Engineer: Which surface of the target, an HTH hxlR-type domain-containing protein, does this nanobody cover?

The target is MTSLSTCAAGRPHDVYDAQCPCRGILDLLADKWSALILGALEGGPMRFGELKRKLEGISPKVLTSCLRRLEDRDLVAREIFAEVPARVEYSLTALGADAAKPLQSLRDWVESNIQRFPDL

The starting nanobody is QVQLQESGGGLVQAGGSLRLSCAASGSTVRFYLMGWYRQAPGKQRELVAHSNKNGRTKYADSVKGRFTISRDNAKNTVYLQMNSLKPEDTAVYYCNAYEDLGADYVKAYWGQGTQVTVSS

In silico complex, binder last:
Amino acid sequence: MTSLSTCAAGRPHDVYDAQCPCRGILDLLADKWSALILGALEGGPMRFGELKRKLEGISPKVLTSCLRRLEDRDLVAREIFAEVPARVEYSLTALGADAAKPLQSLRDWVESNIQRFPDL
Amino acid sequence: QVQLQESGGGLVQAGGSLRLSCAASGSTVRFYLMGWYRQAPGKQRELVAHSNKNGRTKYADSVKGRFTISRDNAKNTVYLQMNSLKPEDTAVYYCNAYEDLGADYVKAYWGQGTQVTVSS
């Protein structure tokens, strides 16, 4: 079903409106590290160290911050296993897997077209 | 100095119900995850249900549809409503909570356990 959604002020959802809640979601998904985290998790659950190694250049502090923001929006889930020491894994939620699809298209385009960018 | 205190265990006939409670005291710790594990004689401890601070829940397949976890964040308390109990549910039930320490680190808290016995 296609419906016209509205912002808190009764206007249609519009990412070009700085006061629209959808702008905040776009900002989160457009963040480099957030987008890369969602992509990395498409292959299944990962531990913090695995994510850090895959996302070359990210600091532990930044990775933690990004994961918490994604978790707060229910795009990523944190699972804790009762081991000694406890094992923590991160995975995509159903919503996160949905959001990762358009981001995959962006990555695919860049990887397929990188030769078209000079001075690399 | 955080303490988890369970209550509500006991003996019940098959098909019956019990409600477990677990209250956390001793600090203003805001737990990321609270939940219940159980351990039957001769078996390993297994997850029964957990609920994170955002209301996302997870249940063991063996209890889905019969058990319901809930939290009262104001009282820092987690509950487990157990309906349609079976003899296979007989175990010591442990309250468990995790405090987020940043990065990949969590601090685990465990209650002393409460016995649940389901007679046939």
């Amino acid at each position: 079903m296609t419906s016209l959604s509205t912002c808190a002020a009764g206007r249609p959802h519009d990412v070009y409106d700085a006061q629209c809640p959808c702008r905040g979601i776009l900002d989160l998904l457009a963040d480099k590290w957030s987008a890369l985290i969602l992509g990395a998790l498409e292959g299944g659950p990962m531990r913090f160290g695995e994510l850090k190694r895959k996302l070359e250049g990210i600091s532990p502090k930044v990775l933690t911050s990004c994961l918490r923001r994604l978790e707060d929006r229910d795009l990523v889930a944190r699972e804790i296993f009762a081991e000694v020491p406890a094992r923590v894994e991160y995975s995509l939620t159903a919503l996160g897997a949905d959001a990762a699809k358009p981001l995959q298209s962006l990555r695919d385009w860049v990887e397929s077209n990188i030769q078209r960018f000079p001075d690399l | 100095q955080v303490q988890l205190q369970e209550s509500g265990g006991g003996l019940v006939q098959a098909g019956g119900s019990l409600r477990l409670s677990c209250a956390a005291s001793g600090s203003t710790v805001r737990f990321y995850l609270m939940g219940w594990y159980r351990q039957a004689p001769g078996k390993q401890r297994e997850l029964v249900a957990h609920s994170n601070k955002n209301g996302r829940t997870k249940y063991a397949d063996s209890v889905k549809g019969r058990f319901t976890i809930s939290r009262d964040n104001a009282k820092n308390t987690v509950y487990l409503q157990m309906n349609s109990l079976k003899p296979e549910d007989t175990a010591v039930y442990y309250c468990n909570a995790y405090e987020d320490l940043g990065a990949d680190y969590v601090k685990a808290y465990w209650g002393q356990g409460t016995q649940v016995t389901v007679s046939s």

Analyst: It covers a charged helix face and the neighbouring strands and loops. Numbering runs sequentially along each chain. The target's Arg68, Glu71 and Asp72 are helical, Asp74 is in a loop, and Arg78, Glu79 and the hydrophobic Ile80 lie on a strand. All structures and binding outcomes here are computed predictions, not measurements.

Engineer: The first step combines Y32D, N54H and D100Q, one in each CDR. What happens?

Analyst: Predicted binding weakens sharply. The binder's Tyr32 had hydrogen-bonded to the target's Glu71 and rested against Arg78 and Ile80, Asn54 had grazed Glu71 and Asp72, and Asp100 had formed salt bridges with Arg68 and Arg78. The variant has no reliable placement, and no single change can be blamed.

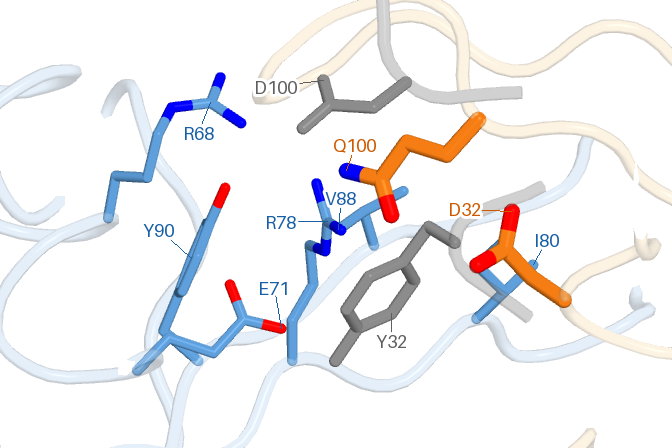
The binder's D100Q and Y32D changes near the target's Arg68, Glu71, Arg78 and Ile80, with old side chains gray, new ones orange and target residues blue. Only one of the repeated predictions is pictured each time, with dashes for its possible hydrogen bonds; some don't hold up in repeat predictions, and the text doesn't count them.

Engineer: What about Y98L, in CDR3?

Analyst: It is predicted to weaken binding greatly. The binder's Tyr98 lies against the target's Ile80, and with leucine the complex is no longer modelled with confidence. Hydrophobicity alone seems insufficient, so the broad ring may matter.

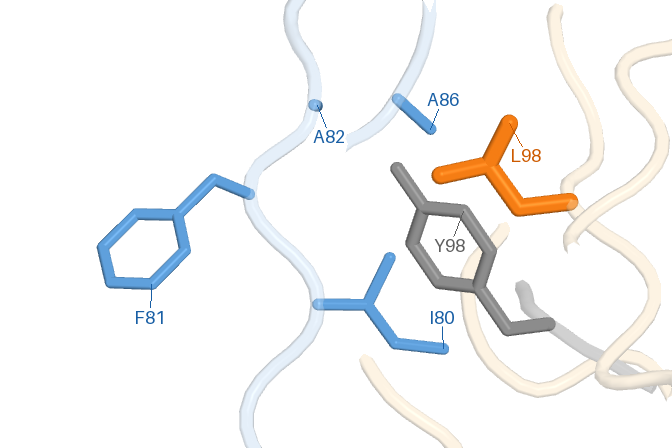
Y98L beside the target's Ile80, Phe81 and Ala82.

Engineer: And N54Q, in CDR2?

Analyst: Predicted binding is essentially unchanged. Either neutral amide only brushes the target's Glu71 and Asp72, so the extra length adds little. The starting design remains the parent sequence.

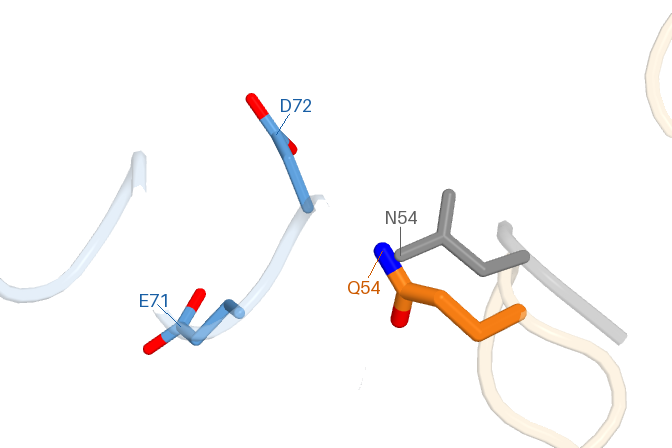
N54Q beside the target's Glu71 and Asp72.

Engineer: How do Y98A, A103G and K107Y fare together in CDR3?

Analyst: They are predicted to weaken binding severely. Tyr98 loses the ring that met the target's Ile80. Ala103 had touched the target's Phe48 and hydrogen-bonded through its backbone to Thr64, while Lys107 had no consistent partner. No dependable arrangement emerges, and the effects cannot be separated.

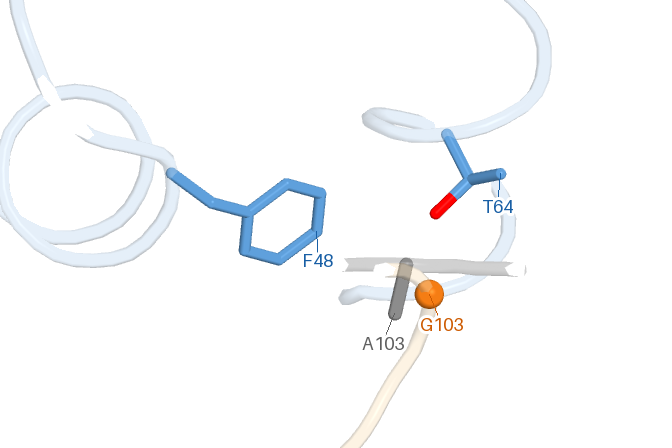
A103G near the target's Phe48 and Thr64.

Engineer: What does N54E do?

Analyst: Predicted binding becomes far weaker. Asn54 sat lightly against the target's Glu71 and Asp72, and the glutamate variant finds no convincing position. Since similarly sized glutamine is tolerated, repulsion between acids is the likely cause.

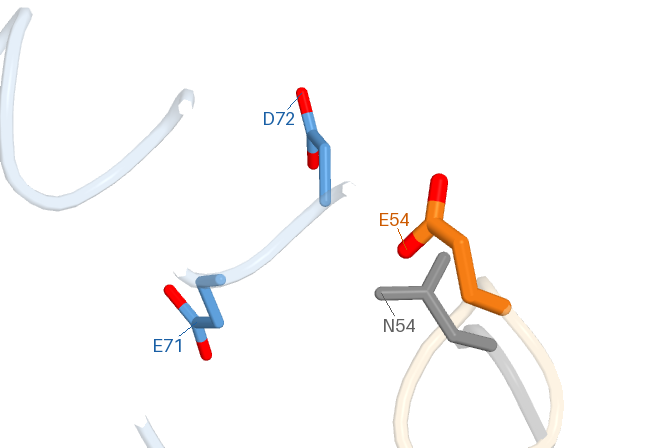
N54E beside the target's Glu71 and Asp72.

Engineer: Also in CDR2, what about R56N?

Analyst: That is predicted to weaken binding drastically. The binder's Arg56 forms a salt bridge with the target's Asp74 and leans on Thr93. Short, neutral asparagine plausibly cannot do either job, and the binder's placement becomes uncertain.

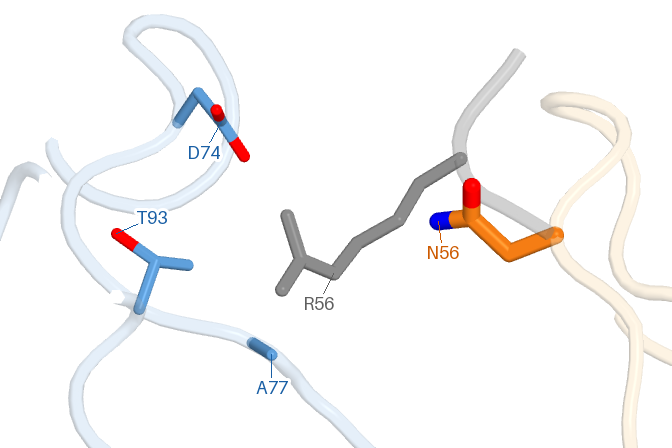
R56N near the target's Asp74, Ala77 and Thr93.

Engineer: And Y32V, in CDR1?

Analyst: This change is predicted to strengthen binding. Valine gives up tyrosine's hydrogen bond to the target's Glu71 and only skims Arg78 and Ile80. Those contacts don't explain the gain, though a smaller side chain may let the nearby loops settle. This variant becomes the parent sequence.

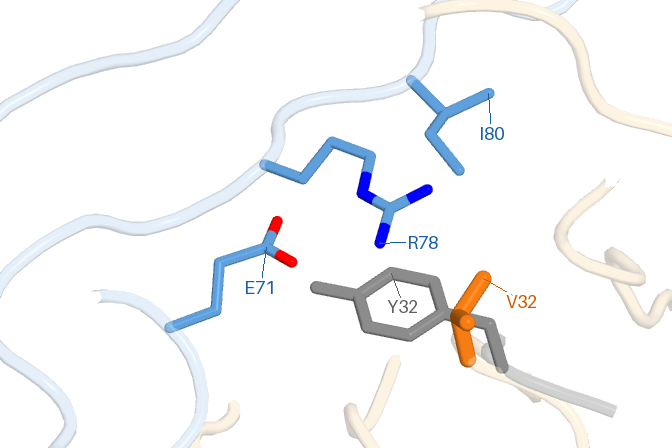
Y32V near the target's Glu71, Arg78 and Ile80.

Engineer: On that parent sequence, what does R56H do?

Analyst: Binding is predicted to weaken. Histidine touches and hydrogen-bonds to the target's Asp74, but the salt bridge and the Thr93 contact disappear. A new contact between the binder's Lys53 and the target's Glu71 apparently cannot compensate for a shorter, mostly neutral side chain.

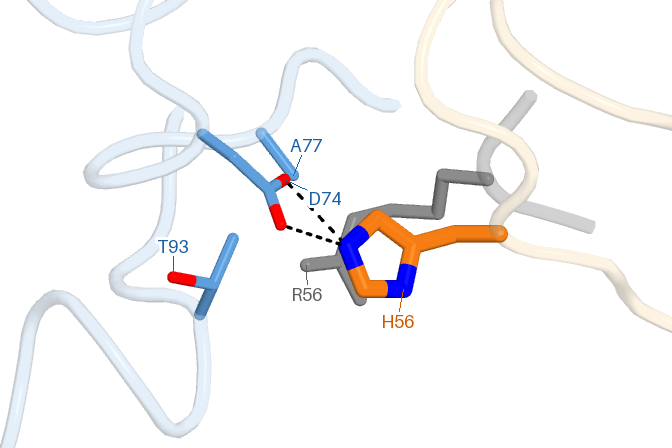
R56H near the target's Asp74 and Thr93.

Engineer: The next step joins Y98F, A103P and D104L. What is the outcome?

Analyst: Together they weaken predicted binding. Phe98 keeps the target's Ile80 and adds Ala82. Pro103 touches Phe48 and Thr64, but of the backbone hydrogen bonds Ala103 now makes to Thr64, Arg68 and Tyr90, only the Tyr90 bond survives. Leu104 keeps Phe48 but loses Val88. Proline's constrained backbone may contribute, but its effect is not isolated.

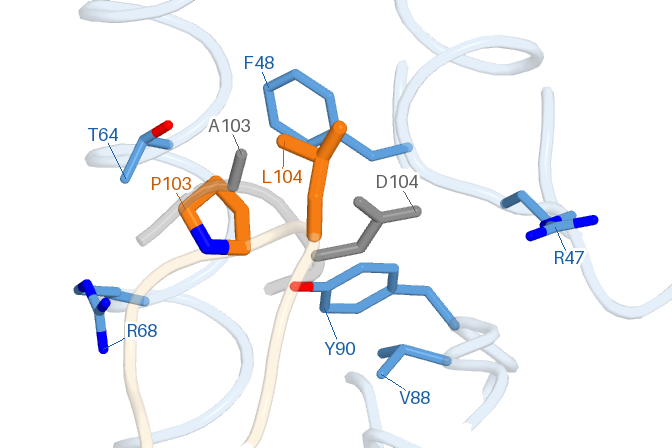
A103P and D104L near the target's Phe48, Thr64, Arg68, Val88 and Tyr90.

Engineer: What about V106L, in CDR3?

Analyst: Here it is predicted to weaken binding. Leucine meets the target's Ile80 and Val88 just as valine does, but the binder's Ala103 loses its backbone hydrogen bond to Arg68. The added bulk may nudge this version of the loop out of place.

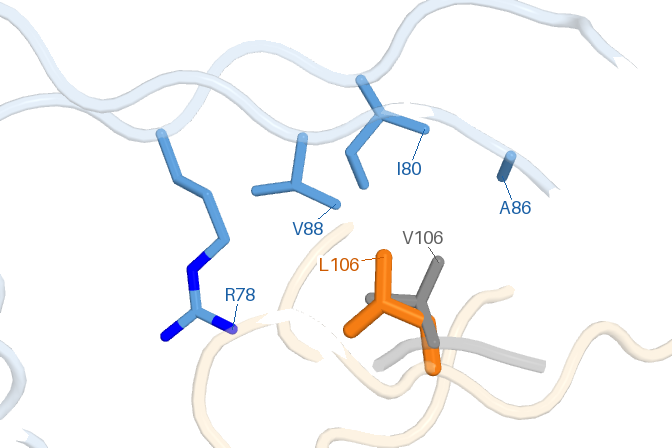
V106L beside the target's Ile80 and Val88.

Engineer: And R56Y?

Analyst: Predicted binding weakens substantially. Arginine's links to the target's Asp74 and Thr93 vanish, and tyrosine finds no lasting partner. A large neutral ring seems a poor substitute for a flexible, charged chain.

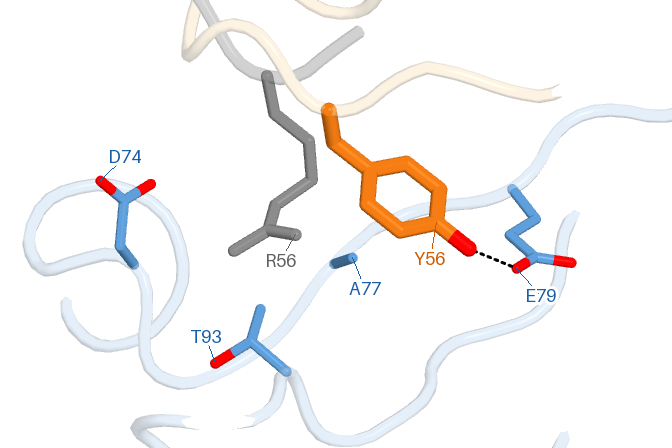
R56Y near the target's Asp74, Glu79 and Thr93.

Engineer: What comes of L33Q in CDR1, with A103V and D104E in CDR3?

Analyst: The combination is predicted to strengthen binding. Gln33 keeps leucine's contact with the target's Ile80 and adds a hydrogen bond to its backbone. The binder's Tyr37 now bonds to the backbone of Ala82, and His50 touches and bonds to Glu79. Val103 and Glu104 both stay against Phe48, although position 103 loses its bonds to Arg68 and Tyr90, and position 104 loses Val88. The new bonding along the strand may outweigh those losses, but the credit is shared. All three changes enter the parent sequence.

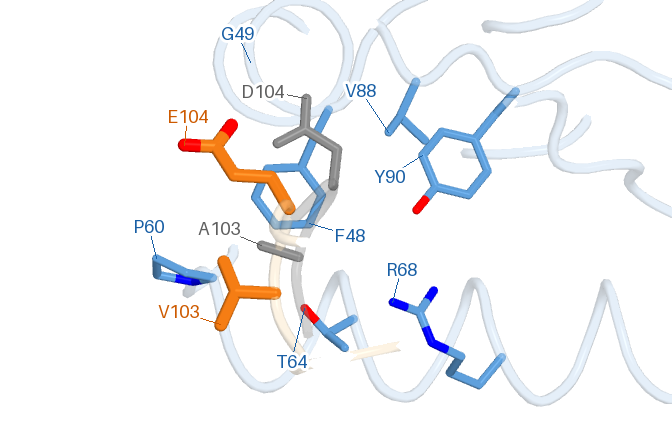
A103V and D104E near the target's Phe48, Thr64, Arg68 and Val88.

Engineer: How does D100Y compare with that?

Analyst: It weakens predicted binding. Tyrosine rests against the target's Thr64 and Arg78, but gives up aspartate's salt bridges with Arg68 and Arg78. This positive patch appears to prefer an opposite charge to a ring.

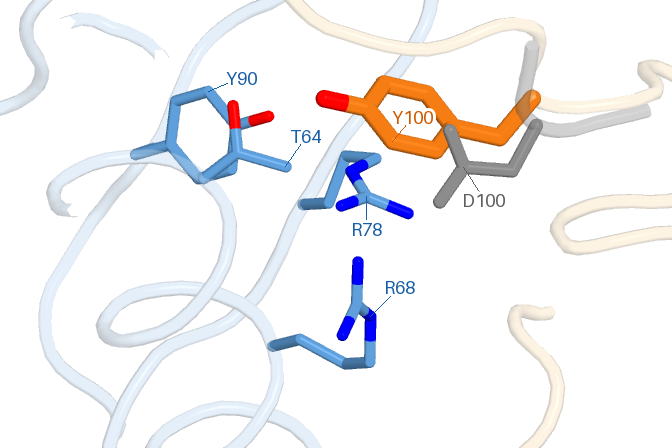
D100Y near the target's Thr64, Arg68 and Arg78.

Engineer: What if V32Y restores the original residue?

Analyst: Binding is predicted to be much weaker. Val32 now sits against the target's Arg78, and with tyrosine the binder cannot be placed reliably. This agrees with the earlier hint that the ring is awkwardly large here.

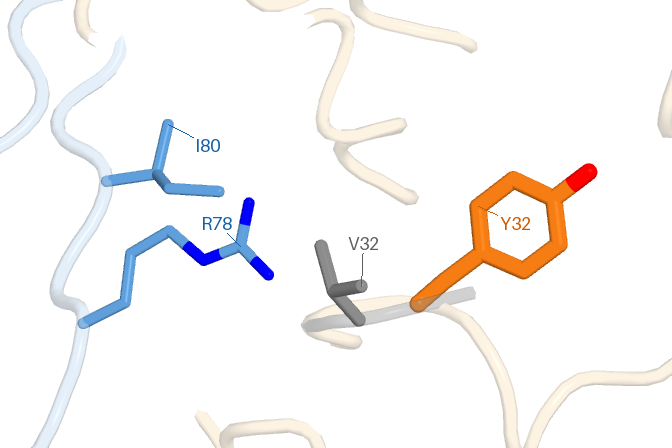
V32Y near the target's Arg78 and Ile80, with the variant overlaid on the earlier design's pose.

Engineer: And N54H by itself?

Analyst: It leaves predicted binding about the same. Asn54 now hydrogen-bonds to the backbone of the target's Glu71, and histidine preserves that bond while touching Asp72. Mostly neutral polar residues seem interchangeable here, and the parent sequence keeps asparagine.

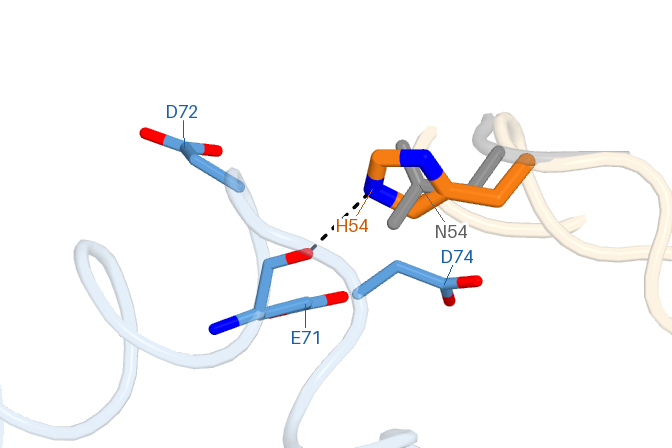
N54H near the target's Glu71, Asp72 and Asp74.

Engineer: What does Q33V do?

Analyst: It is predicted to weaken binding. Valine still touches the target's Ile80 but cannot hydrogen-bond to its backbone through the side chain. The binder's Tyr37 loses its bond to Ala82 and His50 lets go of Glu79, while Val103 gains a contact with Arg68. This suggests that glutamine supports the wider network along the strand.

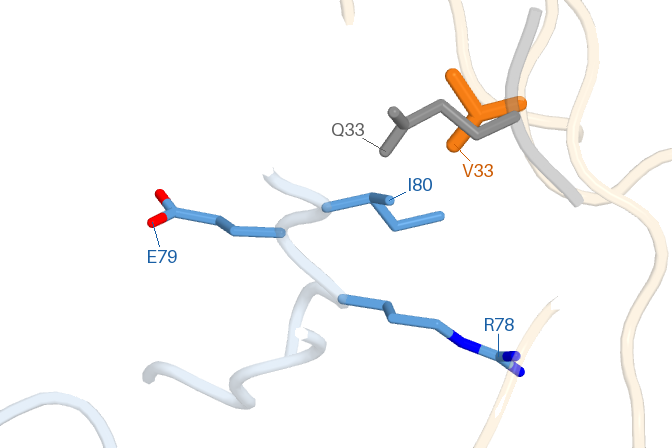
Q33V beside the target's Arg78, Glu79 and Ile80.

Engineer: What about R56I?

Analyst: Predicted binding weakens. Isoleucine only grazes the target's Ala77 and Thr93, the Asp74 salt bridge is gone, and the binder's Asn54 loses its bond to Glu71. Every replacement tried for arginine gives up that salt bridge, so charge and reach probably both count.

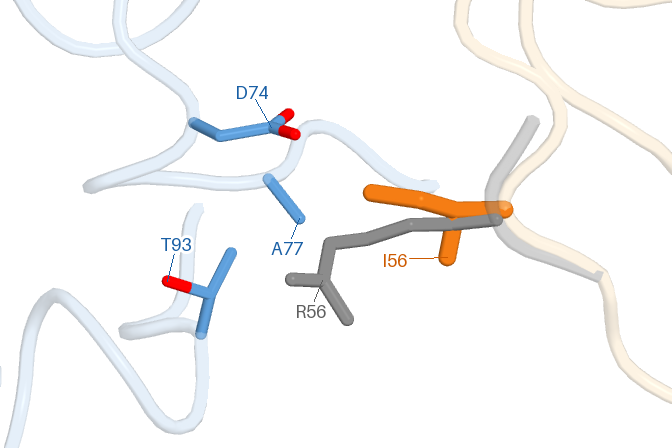
R56I near the target's Asp74, Ala77 and Thr93.

Engineer: And Y98A alone?

Analyst: It is predicted to weaken binding greatly. Alanine still touches the target's Ile80, and the binder's Lys58 gains a contact with Glu79, so the contacts alone don't account for the drop. Taken with leucine, it suggests that the ring covers the target or braces CDR3.

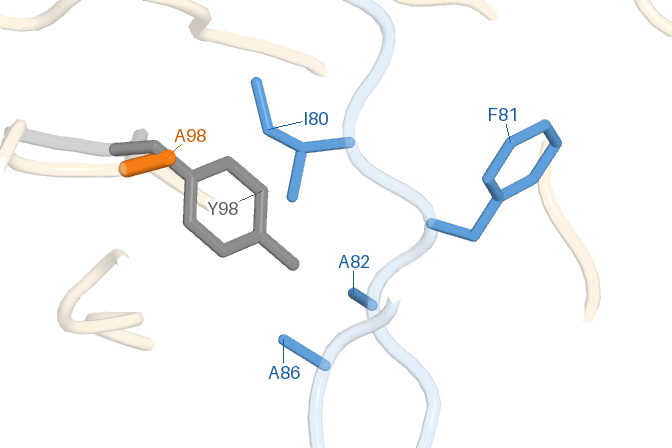
Y98A beside the target's Ile80, Phe81 and Ala82.

Engineer: What does V106L do in the current parent sequence?

Analyst: This time it is predicted to strengthen binding, and it is kept. Leucine retains the target's Ile80 but leaves Val88. The binder's Val103 moves from Phe48 to Pro60, and His50 shifts to lie against Phe81 while still hydrogen-bonding to Glu79. Lys58 loses its salt bridge with Glu79. The differences at binder positions 33, 103 and 104 presumably let the interface accommodate leucine now.

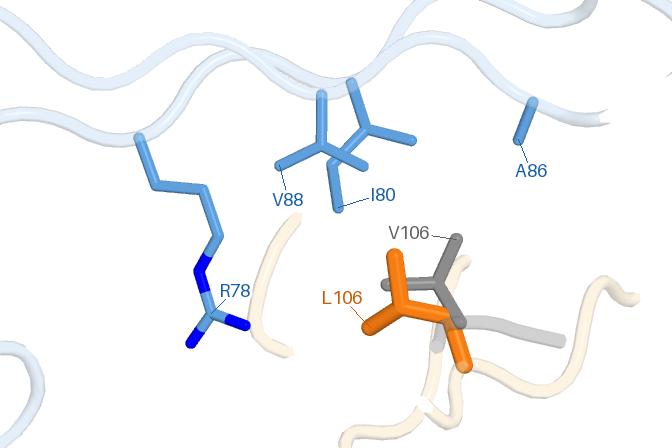
V106L near the target's Arg78, Ile80 and Val88.

Engineer: Which design comes out best overall?

Analyst: The one carrying Y32V, L33Q, A103V, D104E and V106L. It is predicted to bind far more strongly than the starting nanobody, with a confidently modelled interface.

Its sequence is QVQLQESGGGLVQAGGSLRLSCAASGSTVRFVQMGWYRQAPGKQRELVAHSNKNGRTKYADSVKGRFTISRDNAKNTVYLQMNSLKPEDTAVYYCNAYEDLGVEYLKAYWGQGTQVTVSS

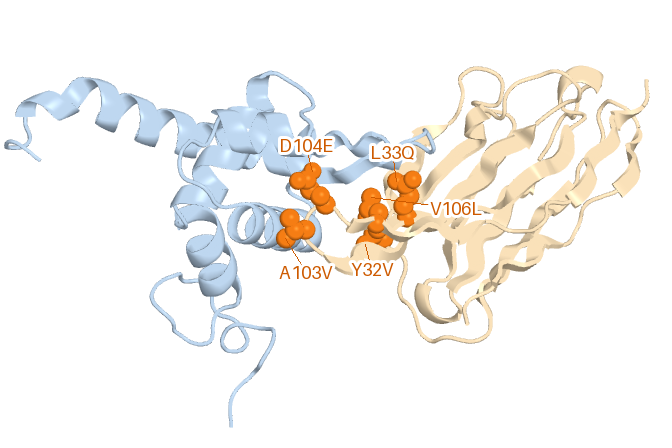
The whole final complex, with the target pale blue, the binder pale orange and side chains that differ from the start as orange spheres.

Engineer: So what does this target want from a binder?

Analyst: The predictions favor hydrophobic cover over the target's Ile80, flanked by matched charges. The binder's Tyr98 and Leu106 supply that cover, while Gln33, His50 and Tyr37 hydrogen-bond to the backbone of Ile80 and Ala82. The binder's Arg56 pairs with the target's Asp74 and its Asp100 with Arg68 and Arg78. Its Lys53 also pairs with Asp72, though that position is untested.

They also favor compact valine over tyrosine at binder position 32, and a neutral polar residue at 54. Avoid an acid at 54, losing the charge at 56 or 100, and removing the ring at 98 or the amide at 33. Val103 and Glu104 are supported only as part of a group, and leucine at 106 is favored only once those two and Gln33 are in place.